Client: The target is ribosomal protein S6 from Pteridaceae: MPLYDCVLLLKPRVDRKVAVNVMIKLGRLIYAHKGVVTDVKSFGHIHLAYTIKKLSERFNEGHMMQMTFMAPPNLHKDLQYLNTENTLLRWILVKNKGDNWLYEQDMGDESVNSDA

The starting nanobody, numbered sequentially along its chain, is: DVQLQESGGGLVQAGGSLRLSCAASGSIPRFDILGWWRQAPGKEREFVARIILGALIKLADSVKGRFTISIDSAENTLALQMNRLKPEDTAVYYCFAYNSTQYWGQGTQVTVSS

Folding the sequences together gives this model.
Amino acid sequence: MPLYDCVLLLKPRVDRKVAVNVMIKLGRLIYAHKGVVTDVKSFGHIHLAYTIKKLSERFNEGHMMQMTFMAPPNLHKDLQYLNTENTLLRWILVKNKGDNWLYEQDMGDESVNSDA
Amino acid sequence: DVQLQESGGGLVQAGGSLRLSCAASGSIPRFDILGWWRQAPGKEREFVARIILGALIKLADSVKGRFTISIDSAENTLALQMNRLKPEDTAVYYCFAYNSTQYWGQGTQVTVSS
């Protein structure tokens, strides 16, 4: 069962409870696919190198979080609900190939992301 | 279609600095991952630096403290500032972008002389 990192960027003034609920919903989806969450990280409030536009609003900052988990490859098909989450600006799912996978050449073809 | 074009490579003495730029034909904010990779003669292409979701920066251990990655959204460019260059940094440097499809630049040669 592959190991994944899901990186999530939320709106900058999102209440902690809302951010936790986003992570809980993702965790429940992983559990429903017989997956296992192995780590949750918060990078806190961050400034973006560029502006993101969502629903006619513009954002240059946000809250960055990451969930690391094991799940079947078909999980990615059910992650599209993240695109309907109003508090979520951007997300990406990448296959974790150990501590150095994100630093290797050839990013995995099993990566999925938010619509641009 | 996205096209990436690197510039700023060249010959520099050890201890010197170079700034690489990567211009994108598409909007830089649409990419989830932006970065720099390099390939020296006779070696495999290796990771140098990347930005995920416009914020999470990672640098290879061999370049930490010497290289800085940044985005200039006004110029629609990705930059790599390389300081205290060593002969071991000699390579072709490639710009990389990802948004469900991988895009690579043509590469720019960086040569660091003793």
């Amino acid at each position: 069962m592959p190991l994944y990192d899901c990186v999530l960027l939320l709106k900058p003034r999102v209440d902690r409870k809302v951010a936790v609920n986003v992570m809980i919903k993702l965790g429940r989806l992983i559990y429903a696919h017989k997956g296992v969450v192995t780590d949750v990280k918060s990078f806190g409030h961050i400034h973006l190198a560029y502006t993101i536009k969502k629903l006619s609003e513009r954002f240059n900052e946000g809250h960055m979080m990451q969930m690391t988990f094991m799940a079947p490859p078909n999980l990615h098909k059910d992650l599209q609900y993240l695109n309907t989450e109003n508090t979520l600006l951007r997300w990406i799912l990448v296959k974790n190939k150990g501590d150095n996978w994100l630093y290797e050449q050839d990013m995995g073809d099993e990566s999925v992301n938010s619509d641009a | 279609d996205v096209q990436l074009q690197e510039s700023g490579g060249g010959l520099v003495q050890a201890g010197g600095s170079l700034r690489l730029s990567c211009a994108a034909s598409g909007s830089i904010p649409r990419f989830d991952i932006l970065g720099w990779w390099r390939q020296a003669p006779g070696k495999e292409r290796e990771f140098v630096a990347r930005i995920i979701l416009g914020a999470l920066i990672k640098l290879a251990d061999s370049v930490k403290g010497r290289f800085t990655i940044s985005i200039d959204s006004a110029e629609n460019t990705l930059a790599l500032q390389m300081n205290r260059l060593k002969p071991e940094d000699t390579a072709v440097y490639y710009c990389f972008a990802y948004n469900s499809t991988q895009y690579w630049g043509q590469g720019t040669q960086v040569t660091v002389s003793s």

Consultant: All structures and effects here come from computation, not from experiment.

Client: Is Ile52→Leu predicted to be deleterious to binding?

Consultant: No, it is predicted to be advantageous, and it is carried forward. Ile52, in CDR2, only grazes the target's Ile92, whereas leucine packs against both Val7 and Ile92. Branching farther from the backbone probably suits this hydrophobic strand surface.

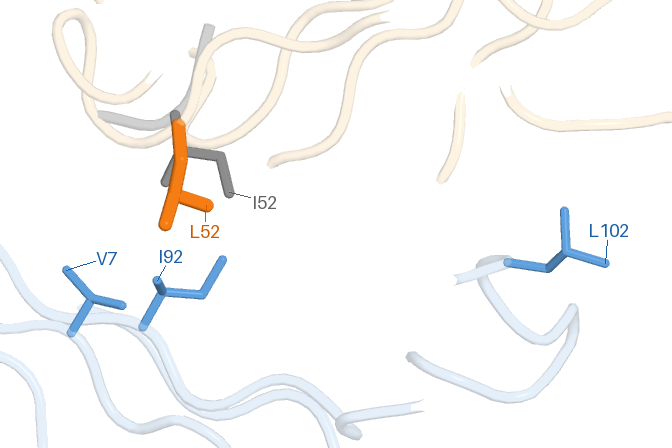
Ile52→Leu near the target's Val7, Ile92 and Leu102, with the old side chain gray, the new one orange and target residues blue. Only one of the repeated predictions is pictured each time, with dashes for its possible hydrogen bonds; only those that persist from model to model count as bonds in the text.

Client: Is Arg30→Gln/Leu52→Tyr/Ser100→Leu better, worse or the same as the best design so far?

Consultant: Worse, by prediction, so it is dropped. In CDR1, Gln30 brushes the target's Arg90, where arginine had no stable contact. Tyr52 keeps leucine's partners and adds the target's Trp101, while Leu100 in CDR3 sits more closely against its Asn113. These gains don't explain the decline, and no single substitution can be blamed.

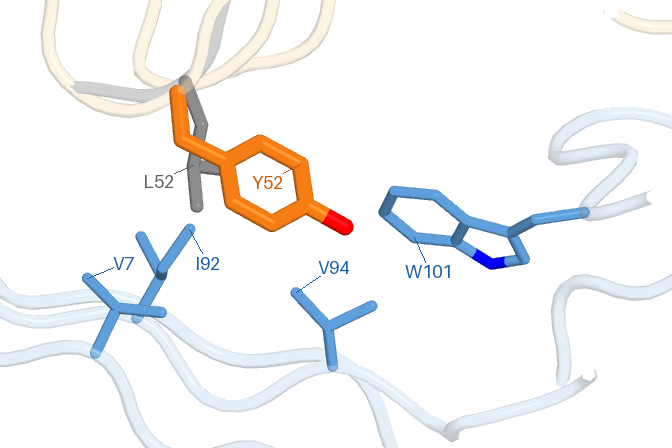
Leu52→Tyr with the target's Val7, Ile92, Val94 and Trp101.

Client: What does Phe31→Lys do to affinity?

Consultant: It lowers predicted affinity sharply and is discarded. Phe31, in CDR1, makes a backbone hydrogen bond to the target's Tyr50; lysine only rests against that residue. The binder's Pro29 and Ser73 also lose hydrogen bonds to the target's Arg90 and Ala49. A positive charge here may unsettle the loop.

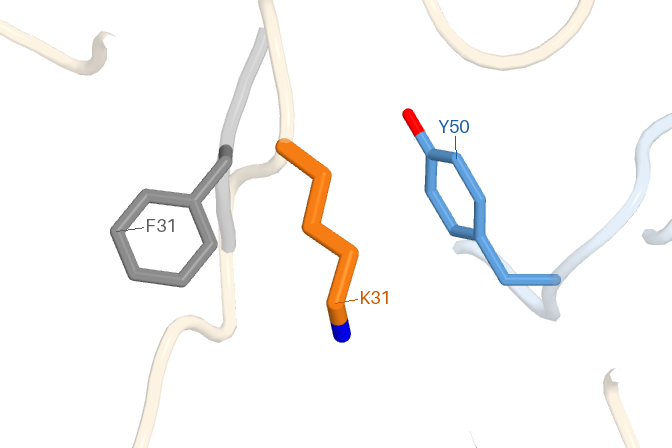
Phe31→Lys beside the target's Tyr50.

Client: Does Ile28→Val compromise recognition of the target?

Consultant: Yes, in the prediction, so isoleucine stays. Its light touch on the target's Tyr50 disappears, and the binder's neighbouring Pro29 loses its hold on Tyr50 and Arg90. The larger side chain may help position CDR1.

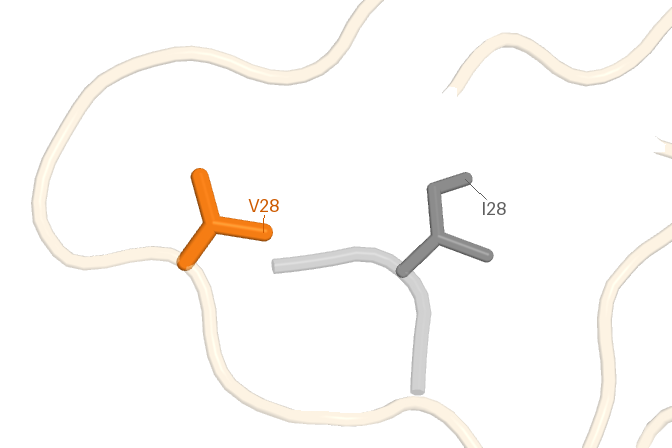
Ile28→Val, with the old binder laid onto the new pose and no target residue close enough to draw.

Client: Is Asn99→Arg deleterious to binding?

Consultant: No, it is computed to help, and it joins the best design so far. Asn99, in CDR3, hardly reaches the target's Asn113. Arginine hydrogen-bonds to the backbone of Ser114 and Asp115 in the target's tail, which apparently outweighs lying near the like-charged Arg90.

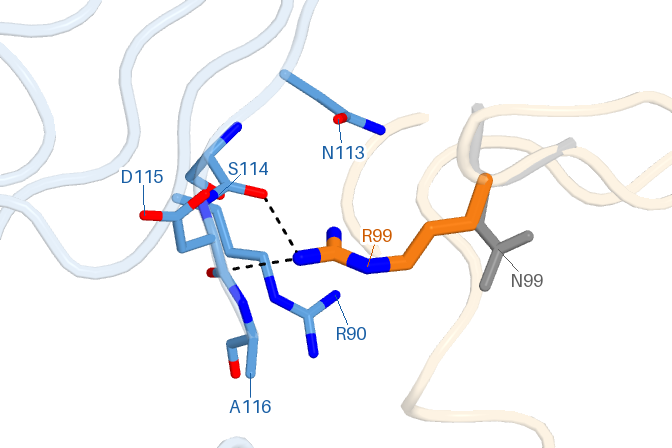
Asn99→Arg with the target's Arg90, Asn113, Ser114, Asp115 and Ala116.

Client: Is Arg30→Gly better, worse or the same?

Consultant: It is predicted to be worse, so Arg30 remains. Both residues only skim the target's Arg90, so contacts don't explain this. Glycine might make CDR1 too flexible.

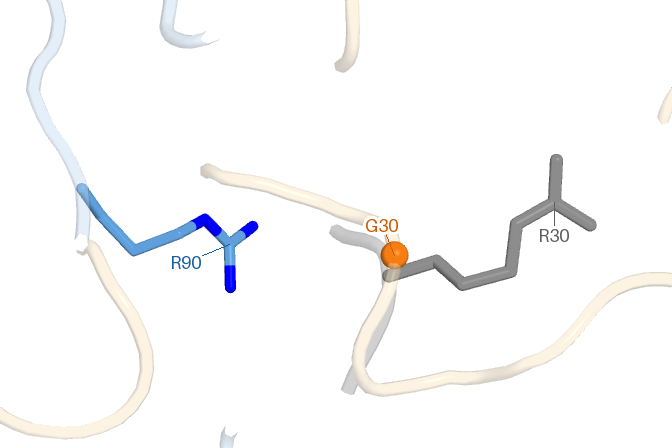
Arg30→Gly near the target's Arg90.

Client: What does Pro29→Thr do to affinity?

Consultant: It lowers modelled affinity and is not adopted in this round. Threonine keeps proline's packing on the target's Tyr50 and backbone hydrogen bond to Arg90, and adds a backbone bond to Tyr50. The contacts don't account for the drop, though losing proline's rigidity could cost something in this setting.

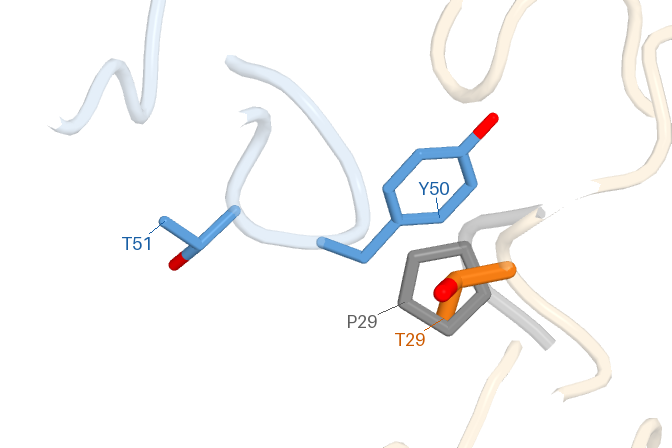
Pro29→Thr beside the target's Tyr50 and Thr51.

Client: Does Lys58→Ile compromise recognition?

Consultant: Yes, predicted recognition suffers badly, so Lys58 stays. This CDR2 lysine forms a salt bridge with the target's Asp99, while isoleucine finds no lasting partner here. Giving up the charge pair with no replacement at that position probably hurts, despite new backbone hydrogen bonds from CDR1.

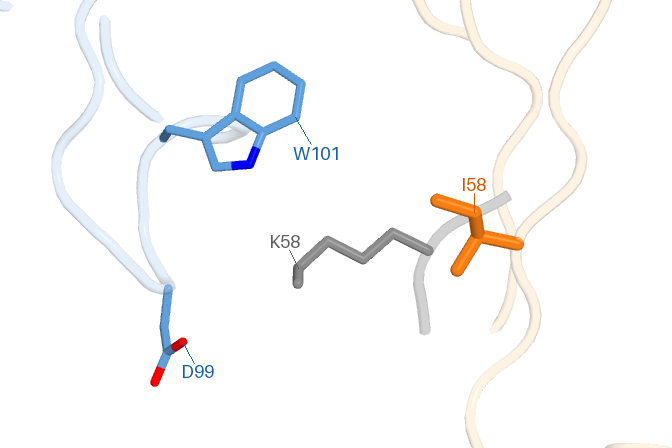
Lys58→Ile near the target's Asp99 and Trp101.

Client: Is Asp32→Glu deleterious to binding?

Consultant: Yes, it is predicted to be, and it is set aside. Asp32, in CDR1, forms a salt bridge with the target's Arg90, hydrogen-bonds to Asn113 and packs on Ile92. Glutamate merely packs against Ile92 and Asn113, and the binder's Arg99 loses its bond to Ser114. The longer side chain seems to bring in a charge without pairing it.

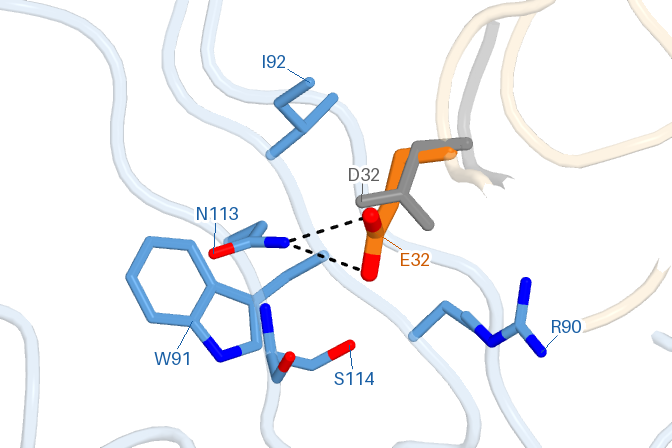
Asp32→Glu among the target's Arg90, Trp91, Ile92, Asn113 and Ser114.

Client: How does Ile28→Val/Asp32→Arg/Ala55→Val compare with the best design so far?

Consultant: It is predicted to be far worse and is rejected. No reliable binding pose emerges, so the new contacts are unknown. Arg32 would put a positive charge near the target's Arg90, Val55 adds bulk where CDR2 meets the target's Ile46, and Val28 was already unfavorable alone. Any of these could contribute.

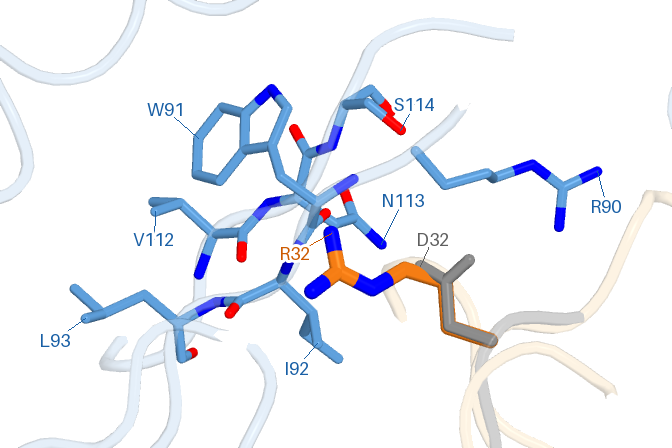
Asp32→Arg, with the variant laid onto the earlier design's pose, near the target's Arg90, Ile92 and Asn113.

Client: What does Leu34→Tyr do to affinity?

Consultant: It lowers computed affinity, so leucine stays. Leu34, in CDR1, just reaches the target's Tyr50, and tyrosine makes no consistent contact. The binder's Pro29 also lets go of Tyr50 and Arg90, suggesting that the bulkier ring disturbs the loop.

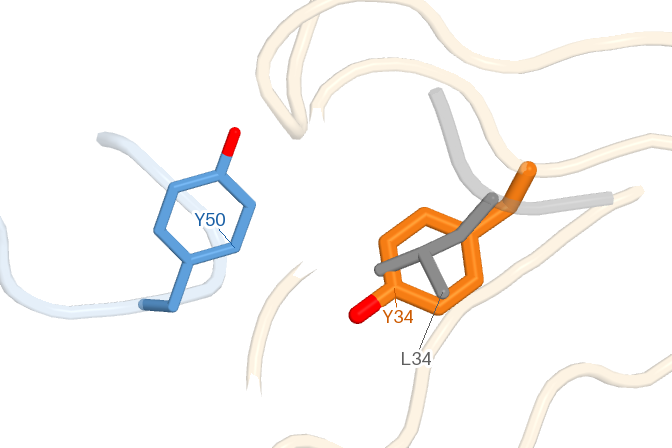
Leu34→Tyr near the target's Tyr50.

Client: Does Leu56→Met/Lys58→Ile compromise recognition?

Consultant: Yes, severely in the model, and the pair is dropped. Met56, in CDR2, packs on the target's Phe43 and Met64 just as leucine does. Ile58 again gives up the salt bridge to Asp99 and finds no partner. It is the likelier cause, since it fared similarly alone.

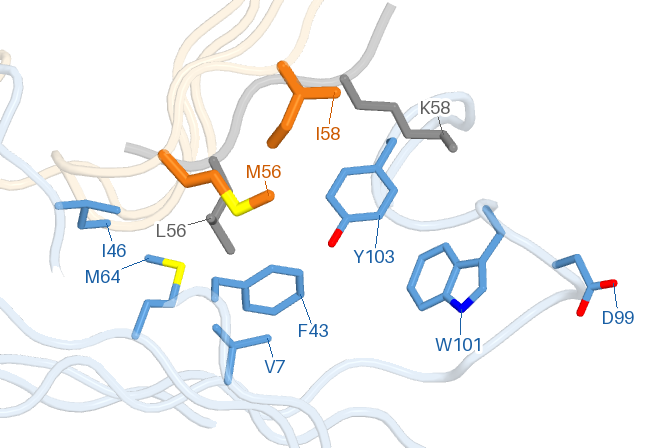
Leu56→Met/Lys58→Ile with target residues including Phe43, Met64, Asp99 and Trp101.

Client: Is Pro29→Phe deleterious to binding?

Consultant: Yes, it is predicted to be strongly deleterious, so Pro29 stays. Phenylalanine still lies against the target's Tyr50, but the backbone bond to Arg90 goes and the pose shifts. The binder's Phe31 and Gly54 lose their backbone bonds to Tyr50 and Ala49. The ring is probably too large for this spot.

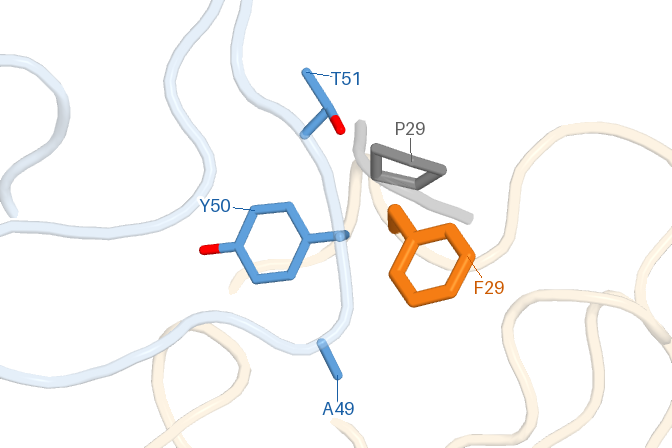
Pro29→Phe beside the target's Ala49, Tyr50 and Thr51.

Client: Is Pro29→Thr/Asp32→Ile/Lys58→Ile better, worse or the same?

Consultant: Better, by prediction, and all three are carried forward. Thr29 adds a backbone bond to the target's Tyr50. Ile32 trades aspartate's polar contacts for packing on Arg90, Ile92 and Asn113. Ile58 loses the salt bridge to Asp99, but this time settles against Leu102. The binder's Ile33 and Trp37 also gain contacts with the target's Met107 and Gln105.

Thr29 and Ile58 were each unfavorable alone, so their effects evidently depend on their surroundings. Nonpolar packing seems able to replace both salt bridges, but Ile32 has no round of its own and cannot take sole credit.

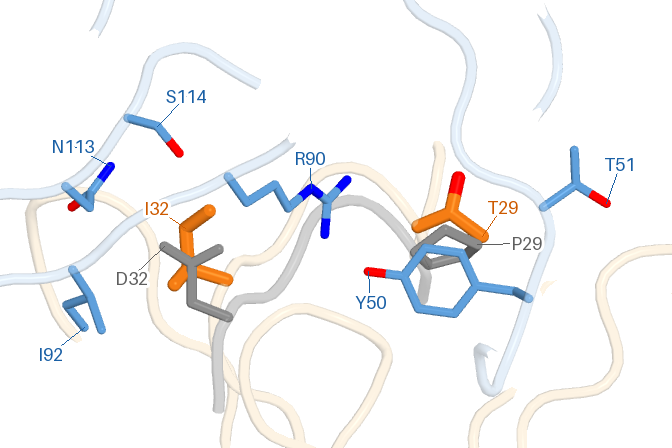
Asp32→Ile and Pro29→Thr with target residues including Tyr50, Arg90, Ile92 and Asn113.

Client: What does Phe31→Met/Leu56→Met do to affinity?

Consultant: It raises predicted affinity, and both are kept. Met31 preserves the backbone bonds to the target's Tyr50 and Arg90, and Met56 preserves the packing on Phe43, Ile46 and Met64. The binder's Tyr98 gains a hydrogen bond to the backbone of the target's Ser111. Flexible methionines may fit more easily, but their unchanged contacts don't reveal which one helps.

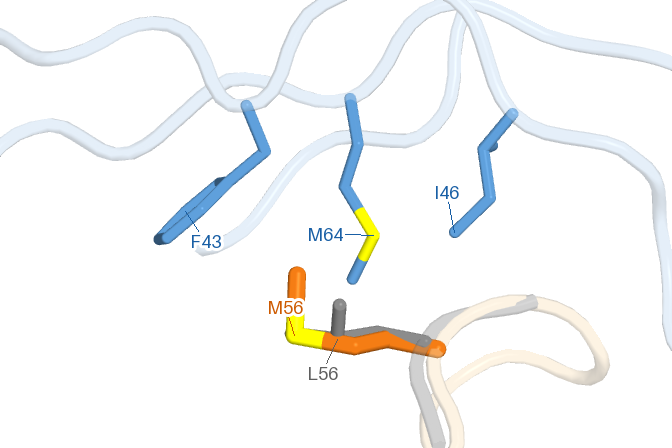
Leu56→Met against the target's Phe43, Ile46 and Met64.

Client: Does Met31→Gln compromise recognition?

Consultant: No, predicted recognition is essentially unaffected, and Met31 stays. Glutamine makes the same backbone bonds to the target's Tyr50 and Arg90, though the binder's Trp37 loses contact with Gln105. Position 31 appears to work through its backbone, accepting several uncharged side chains.

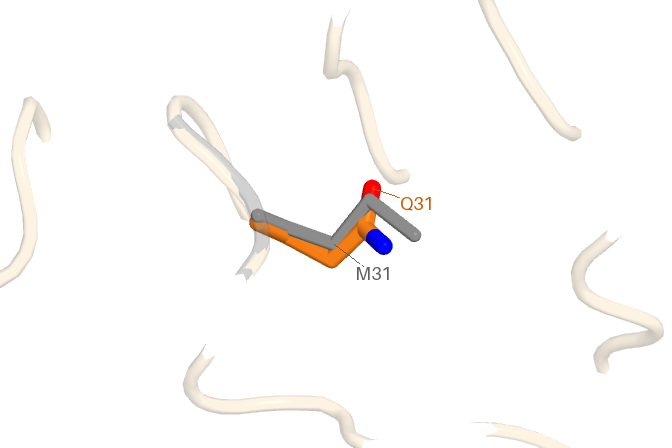
Met31→Gln, with no target residue close enough to draw.

Client: Is Ile28→Leu deleterious to binding?

Consultant: No, it is predicted to be about neutral, so Ile28 is retained. Leucine touches the target's Tyr50 as lightly as isoleucine does. Given the decline with valine, size may matter more than branching here.

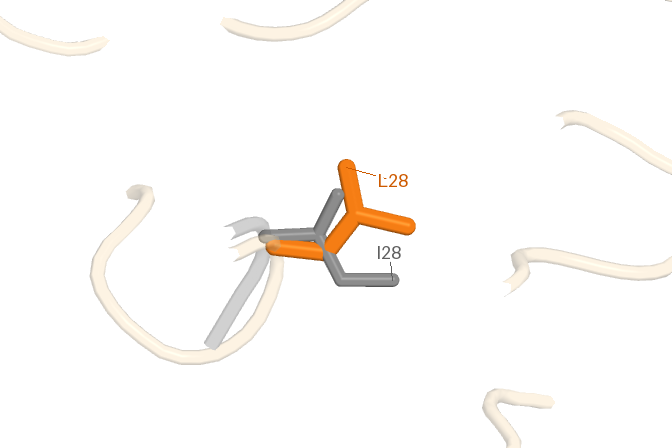
Ile28→Leu, with no target residue near enough to be shown.

Client: Is Ile51→Leu/Ile58→Leu/Tyr98→Lys better, worse or the same?

Consultant: Worse in the prediction, so none is kept. In CDR2, Leu51 adds the target's Tyr50 to its contact with Ala49, while Leu58 holds Leu102 but loses Tyr103. In CDR3, Tyr98 packs on the target's Ile92, Met107 and Asn113 and hydrogen-bonds to the Ser111 backbone; lysine only grazes the tail. Losing the ring is a plausible cause, though these substitutions are not separated.

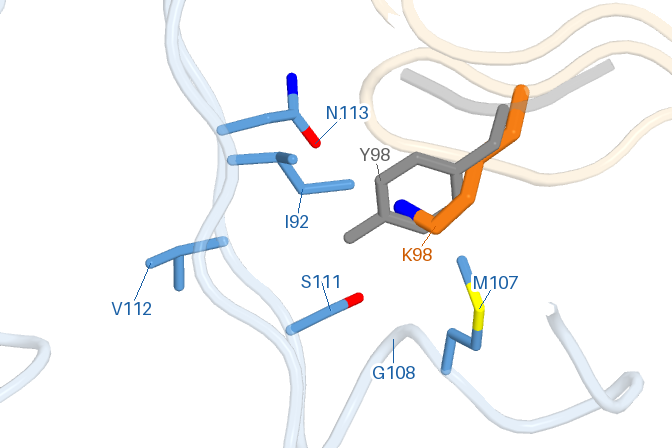
Tyr98→Lys among target residues including Ile92, Met107, Ser111 and Asn113.

Client: Which design is best overall?

Consultant: The one from round 15, carrying Pro29→Thr/Phe31→Met/Asp32→Ile/Ile52→Leu/Leu56→Met/Lys58→Ile/Asn99→Arg. It is predicted to bind far better than the start, with a confidently modelled interface.

Its sequence is: DVQLQESGGGLVQAGGSLRLSCAASGSITRMIILGWWRQAPGKEREFVARILLGAMIILADSVKGRFTISIDSAENTLALQMNRLKPEDTAVYYCFAYRSTQYWGQGTQVTVSS

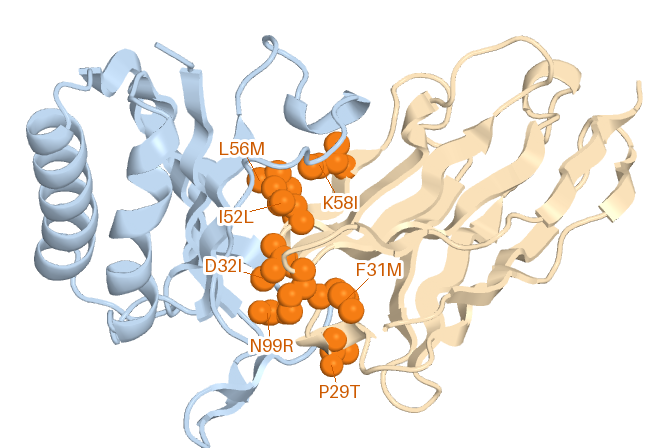
The whole final complex, with the target pale blue, the binder pale orange and side chains that differ from the start as orange spheres.

Client: What does this target want from a binder?

Consultant: The predictions favor a hydrophobic CDR2. The binder's Leu52, Leu53, Ala55 and Met56 together cover the target's Val7, Leu9, Phe43, Ile46, Met64 and Ile92, while Gly54 pairs backbone to backbone with Ala49.

In CDR1, they favor a compact residue at 29 and an uncharged one at 31, both making backbone hydrogen bonds to the target's Tyr50 and Arg90, with isoleucine or leucine at 28. Isoleucines at binder positions 32 and 58 do well together with Thr29; otherwise, the salt-bridging Asp32 and Lys58 beat the single replacements tried.

In CDR3, they favor tyrosine at 98 and arginine at 99, whose long side chains hydrogen-bond to the backbone of the target's tail.

They disfavor valine at binder position 28, glycine at 30, lysine at 31, glutamate at 32, phenylalanine at 29 and tyrosine at 34. They also caution against giving up a salt bridge with nothing in its place, and against judging a combination only by its separate substitutions.